Student: A valine on a target loop stands out, nestled against both CDR1 and CDR3 of this nanobody. The target is mammalian ependymin-related protein 1-like, from Haliotis.

Target sequence: MNTEILKNVILASPSSLPLAVVLYYPRALAQLRTAKNCCFPKQWEGFQGGLGGVNAGGQGQAVQIVTKIAFDAVGRRVFTYTNSTTAAGMSSTKLIQDFNTNTMYVIDVLKRICQKTKPTALFNNGCVPDDAKQVFDMTIGAGSETLQAKIYTMRLQQASSLLNITLSVTEKQCVPVGETMVGSVNNVKMVMSMQYFDITLGIKDPSVFTPPAFCKQTGDLRTQNQKLTKGKFRTRALNMQQGLPKAEIPS

Starting nanobody: QVQLQESGGGLVQPGGSLRLSCAASGSIGPFNIVGWYRQAPGKQREQVATIILNVLTFYADSVKGRFTISRDNAKNTVYLQMNSLKPEDTAVYYCNANLVSSFGRFTESWGQGTQVTVSS

Backbone model:
Amino acid sequence: MNTEILKNVILASPSSLPLAVVLYYPRALAQLRTAKNCCFPKQWEGFQGGLGGVNAGGQGQAVQIVTKIAFDAVGRRVFTYTNSTTAAGMSSTKLIQDFNTNTMYVIDVLKRICQKTKPTALFNNGCVPDDAKQVFDMTIGAGSETLQAKIYTMRLQQASSLLNITLSVTEKQCVPVGETMVGSVNNVKMVMSMQYFDITLGIKDPSVFTPPAFCKQTGDLRTQNQKLTKGKFRTRALNMQQGLPKAEIPS
Amino acid sequence: QVQLQESGGGLVQPGGSLRLSCAASGSIGPFNIVGWYRQAPGKQREQVATIILNVLTFYADSVKGRFTISRDNAKNTVYLQMNSLKPEDTAVYYCNANLVSSFGRFTESWGQGTQVTVSS
């Protein structure tokens, strides 16, 4: 990738850009059939992962995030399983959203706590937002191992938050490749660099959309937690040589 | 869309303690930024404490060592434990949540505030 082109993309002030992979974007209500930019595959599974930093009040912390994703626009269901790792500790959360039943499960995996609630946004079919600007094309790899990609920039400005986002997708199928965000949410300054990997099309494991058995007893979020026992999080043998604790990729 | 309700404010003597609670009526989600802010009469609102990803905590210099932010996921509640209270801690305290789902999508919510008064 040409460093001068990347500098121009970063330094250029893109117009207002919403976030590209965000499934809760409220302004996407009526644009499903008339999207101006490409749409992600209707069904896919894979991972998103990367590193970043957050800073509040002059105190900075590194963050490692890995998310397993199952996206099903045909079934109007979304699954994420996110592990976040910092020097201060680890967070592990599953999110199961079923927009046909207007149901969302938020699962604290380590504590085995389940909250049943409603999604806070309407289903998003997963398109590059209409107001995102394509700033250039690029080739990833070289020789006989190349991948053509498109890069978009977008700016989210909301209340006391401002984020500049770069999203890259594959040229033909609009498969997510990478995402960066730089800016602030309230007082929290952040930079995140995330990559998408191990993407497969279709839904191979639909059981991820079924909540764990301990969620079925939840009628009141407050009563559910009294039945949970300490969960143990078993780390798979991922041989990372980084100094930061890393999130476990769930099986 | 998420509704936040603060409680636990009141009148307390210098050196005393209070615990503020911020109950959420909806999902806070896995990537969230939740904080306490305060505003004294005639002053700008300031950050007091912030918790990110349920594990990272940040404090204003004026409250470090005296205040502790924590979260009880079972009750969907964020707490601010305030110890060794001083008259200068007198303010209306507000809970704020920013819910981030799938990168950069935000829903910001504020509570109505709870009064804390520290005086003899």

Tutor: That is target Val185, numbering each chain sequentially rather than by an antibody scheme. Every structure and outcome here is a prediction, with no binding experiment behind it. Each step changes the best design so far, the template.

Student: Does serine 27 to asparagine, in CDR1, give better affinity than the starting design has?

Tutor: No, predicted affinity is about equal. Either side chain rests against target Met104. The pose shifts and binder Phe58 reaches target Val54, without evident benefit, so serine stays.

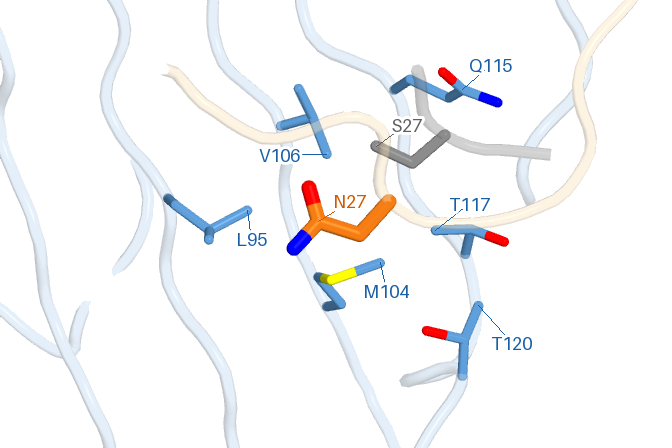
Serine 27 to asparagine near target Met104 and Gln115, with the old side chain gray, the new one orange and target residues blue. Each close-up shows one of several predicted models, with close polar atoms joined by dashes; only those that persist from model to model count as bonds in the text.

Student: What happens to binding with glycine 104 to phenylalanine, in CDR3?

Tutor: It is predicted to improve. Glycine only grazes target Leu19, Val22 and Leu156. In a shifted pose, the ring lies against the target's strand residues Ile165 and Glu179, probably burying surface that glycine cannot cover. This becomes the template.

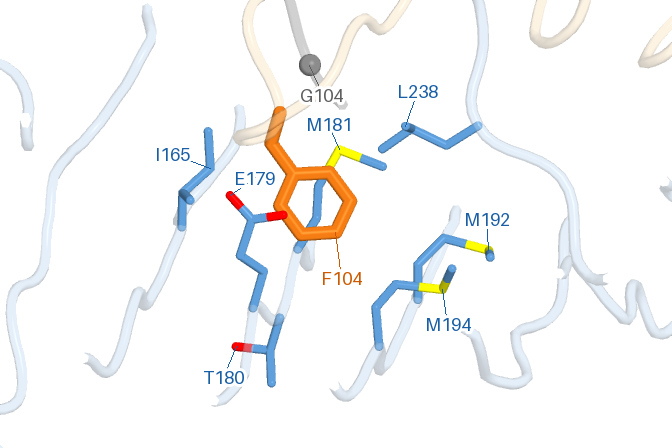
Glycine 104 to phenylalanine, with target Ile165, Glu179 and Met181.

Student: Is leucine 99 to phenylalanine, also in CDR3, an improvement?

Tutor: No, it's predicted to be on par. Leucine has no consistent partner, and the ring merely brushes target Thr120. As the pose moves, binder Phe104 loses target Ile165, and binder Phe106 loses target Gln158 and Ser161. Leucine remains.

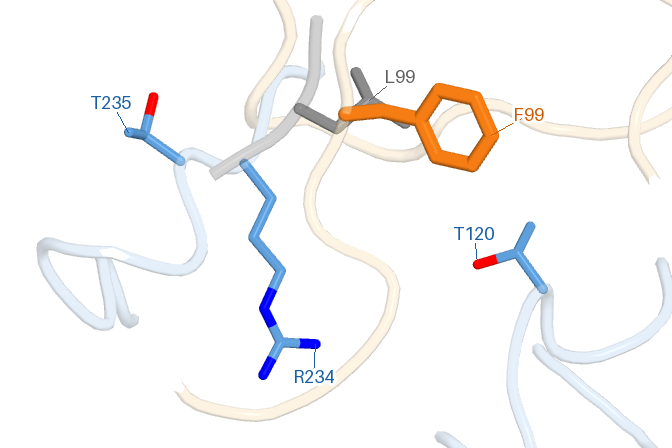
Leucine 99 to phenylalanine, with target Thr120, Arg234 and Thr235.

Student: Does valine 55 to isoleucine, in CDR2, give better affinity?

Tutor: No, computed affinity is about the same. Valine skims target Thr86 and the stretch from Ala88 to Met90. With a change of pose, isoleucine settles onto that stretch plus Ser84 and Ser91. The closer fit brings no clear advantage, so valine stays.

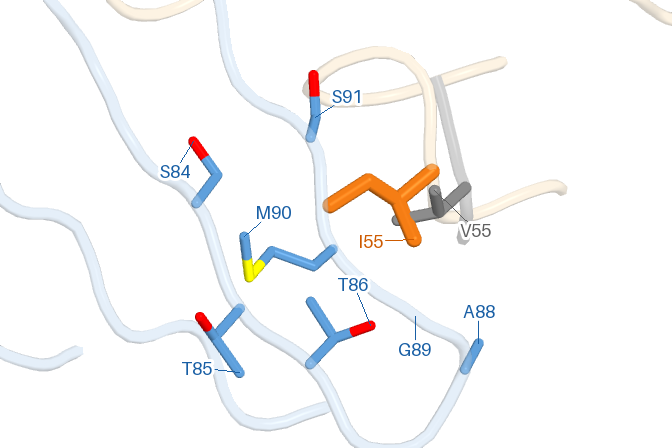
Valine 55 to isoleucine, with target Ser84, Ala88, Met90 and Ser91.

Student: What happens with its neighbour, asparagine 54 to glutamine?

Tutor: Binding is expected to stay level. Asparagine hardly reaches target Ser91, whereas the longer amide hydrogen-bonds to target Thr93. The pose also shifts, and binder Phe106 trades target Gln158 and Ser161 for Met181. Gains and losses may cancel, and the template is unchanged.

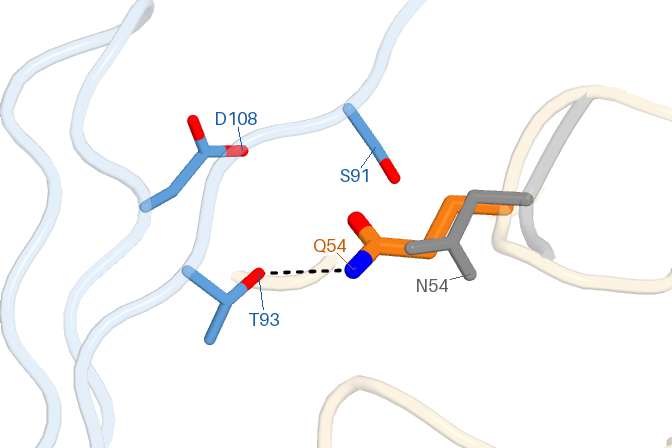
Asparagine 54 to glutamine, with target Ser91, Thr93 and Asp108.

Student: Is serine 102 to leucine together with phenylalanine 106 to leucine, both in CDR3, an improvement?

Tutor: Yes, a predicted improvement. Serine has no stable contact, while Leu102 finds the hydrophobic target Ile69. At binder position 106, leucine retains target Leu156, Gln158 and Leu163, gives up Ser161 and Val185, and adds a backbone hydrogen bond to Gln158. The shifted pose also brings binder Phe103 against target Gly126 and binder Glu108 against target Gln158. Both replacements carry forward, and neither can be credited alone.

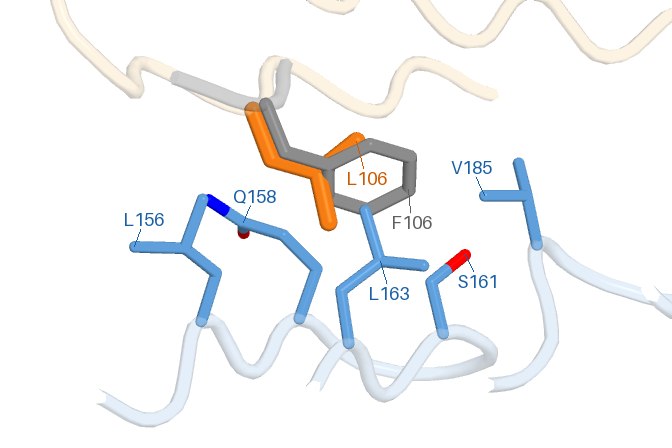
Phenylalanine 106 to leucine, with target Leu156, Gln158 and Leu163.

Student: Does leucine 106 to methionine give better affinity than this new template has?

Tutor: No, modelled affinity is about equal. Methionine keeps the same partners and backbone hydrogen bond, although binder Glu108 loses target Gln158. Another nonpolar side chain of similar size seems acceptable here, but leucine stays.

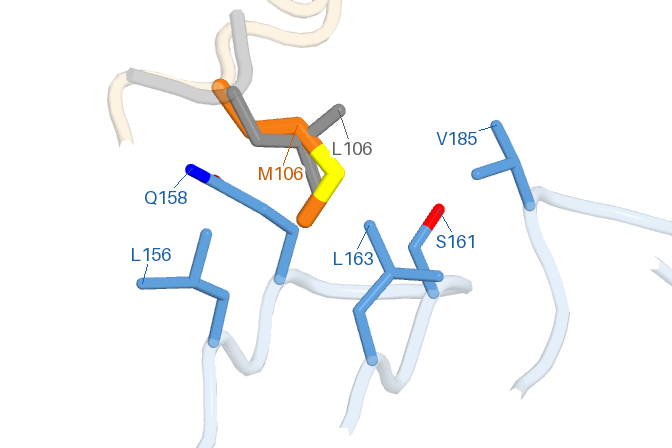
Leucine 106 to methionine, with target Leu156, Gln158 and Leu163.

Student: What happens when CDR2 carries tyrosine 59 to alanine?

Tutor: Predicted binding stays level. Both residues only graze target Gln59, so the ring probably contributes little there. Elsewhere, binder Leu53 and Asn73 come to rest on target Ile65 and Asp108 respectively, while binder Tyr37 loses its hydrogen bond to target Asn187. Tyrosine is kept.

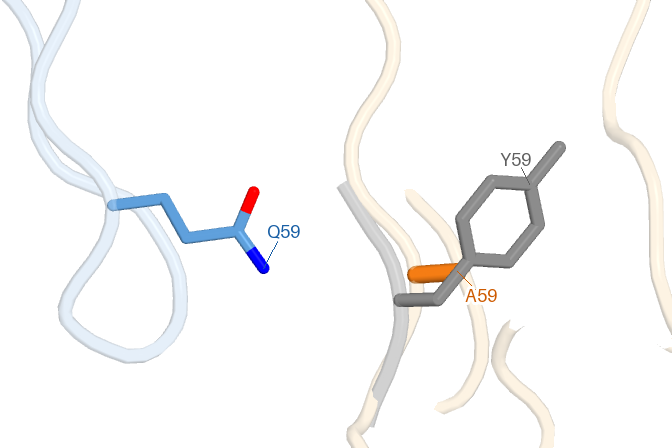
Tyrosine 59 to alanine, beside target Gln59.

Student: Is tyrosine 59 to phenylalanine an improvement?

Tutor: No, the prediction puts it on par. Without the hydroxyl, even the faint contact with target Gln59 fades, which fits a position at the rim of the interface. The template stands.

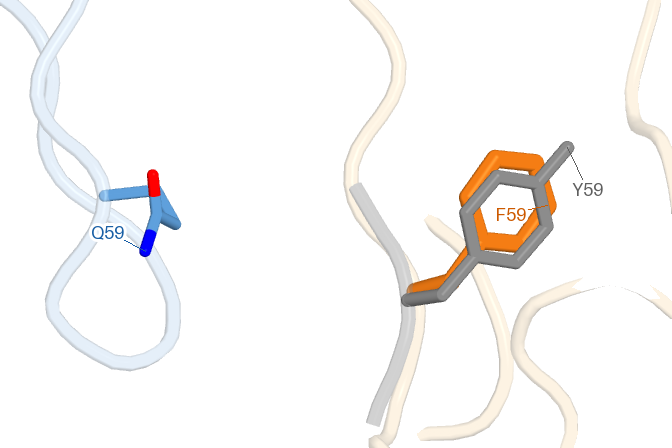
Tyrosine 59 to phenylalanine, beside target Gln59.

Student: Does threonine 50 to aspartate, in CDR2, give better affinity?

Tutor: No, expected affinity is about equal. Threonine lightly touches target Asn187 and Val188; aspartate does likewise and brushes Ala56, but none of these offers an opposite charge. Binder Leu106 gains target Val185, while binder Glu108 loses target Gln158. Threonine remains.

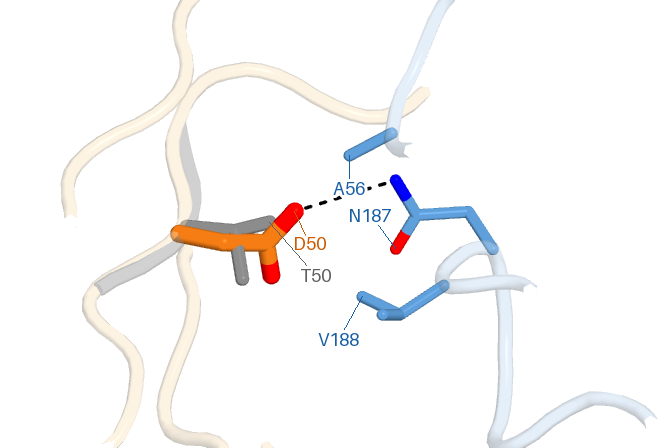
Threonine 50 to aspartate, with target Ala56, Asn187 and Val188.

Student: What happens to binding with leucine 106 to tyrosine?

Tutor: It is predicted to deteriorate. Tyrosine keeps target Leu156, Leu163 and the backbone hydrogen bond, but leans on Ile165 and Met181 instead of Gln158. Despite gains elsewhere, including a hydrogen bond from binder Asn98 to target Ser160, binder Tyr37 loses its bond to target Asn187 and binder Leu53 leaves target Val63. A bulky ring with a polar tip may suit this greasy patch poorly, so leucine stays.

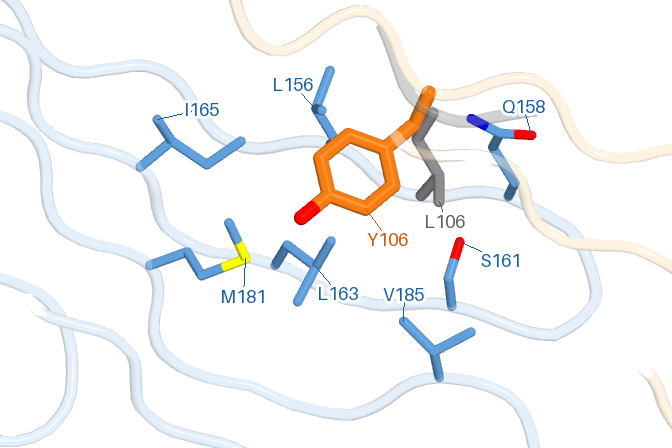
Leucine 106 to tyrosine, with target Leu156, Leu163, Ile165 and Met181.

Student: Is glycine 26 to phenylalanine, in CDR1, an improvement?

Tutor: No, it's computed to be on par. Glycine skims target Thr117 and Thr120, and the ring rests on Thr120 alone. A small polar partner probably offers little hydrophobic surface to bury. Glycine is retained.

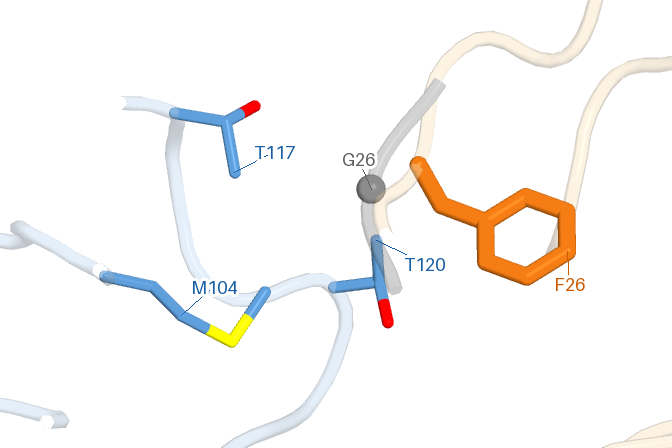
Glycine 26 to phenylalanine, with target Met104, Thr117 and Thr120.

Student: Does isoleucine 33 to valine, in CDR1, give better affinity?

Tutor: No, predicted affinity is much the same. Both side chains sit against target Val185 and Val188, so the extra carbon seems dispensable. Binder Val55 draws closer to target Ala88, Met90 and Ser91, while binder Leu53 loses target Val63. Isoleucine stays.

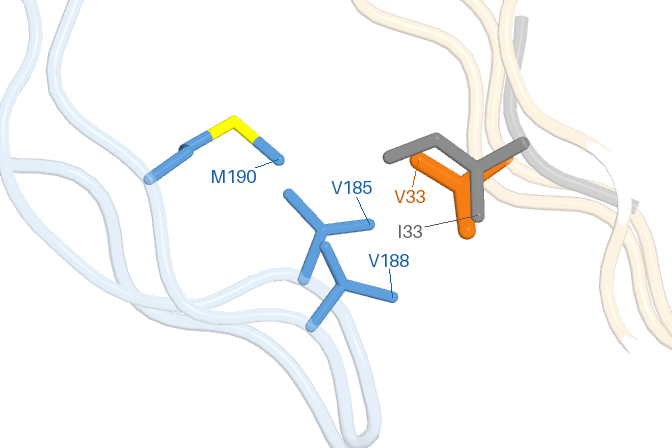
Isoleucine 33 to valine, with target Val185, Val188 and Met190.

Student: What happens when CDR1 carries glycine 29 to leucine?

Tutor: Predicted binding improves greatly. Glycine has no lasting contact, whereas leucine lies against the target's strand residues Val106 and Asp108. The pose shifts too: binder Ser27 hydrogen-bonds to target Gln115, binder Pro30 meets target Val106, and binder Phe31 moves from target Ile65 to Thr120. Binder Phe58 loses target Gln59, and binder Asn73 its hydrogen bond to target Asp108. Leucine plausibly supplies a hydrophobic anchor that reseats the loop, and it joins the template.

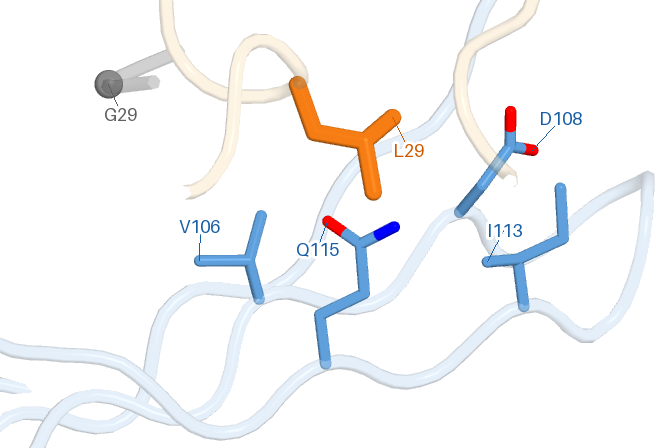
Glycine 29 to leucine, with the old binder laid onto the new pose near target Val106, Asp108, Ile113 and Gln115.

Student: Which design is best after these steps?

Tutor: The one combining Leu29, Leu102, Phe104 and Leu106. It is predicted to bind far better than the start, with a confidently modelled interface.

Final sequence: QVQLQESGGGLVQPGGSLRLSCAASGSILPFNIVGWYRQAPGKQREQVATIILNVLTFYADSVKGRFTISRDNAKNTVYLQMNSLKPEDTAVYYCNANLVSLFFRLTESWGQGTQVTVSS

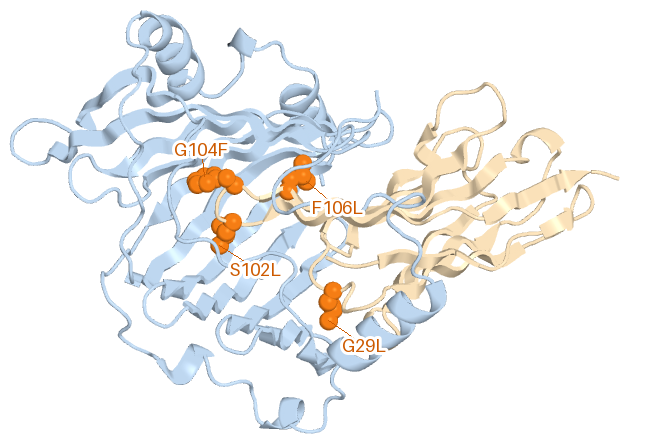
The whole final complex, with the target pale blue, the binder pale orange and side chains that differ from the start as orange spheres.

Student: What does this target want from a binder?

Tutor: The predictions favor hydrophobic side chains that reach its nonpolar strand residues: leucine at binder position 29 against target Val106, and phenylalanine at 104, which ends up among target Phe40, Met154, Leu156, Ile165 and Leu167. They also favor leucines at binder positions 102 and 106 as a pair, with methionine tolerated at 106.

Around these, binder isoleucine or valine at 33 covers target Val185 and Val188, binder Ile52 and Phe58 cover target Val54, and binder Phe103 meets target Phe40, Trp44 and Phe71. Binder Tyr37, Asn96 and Asn98 supply hydrogen bonds to target Asn186 and Asn187, though no step tests their worth.

The predictions argue against tyrosine at binder position 106, and see little use in extra bulk at 26, 55 or 99, new amides at 27 or 54, or an unpartnered charge at 50.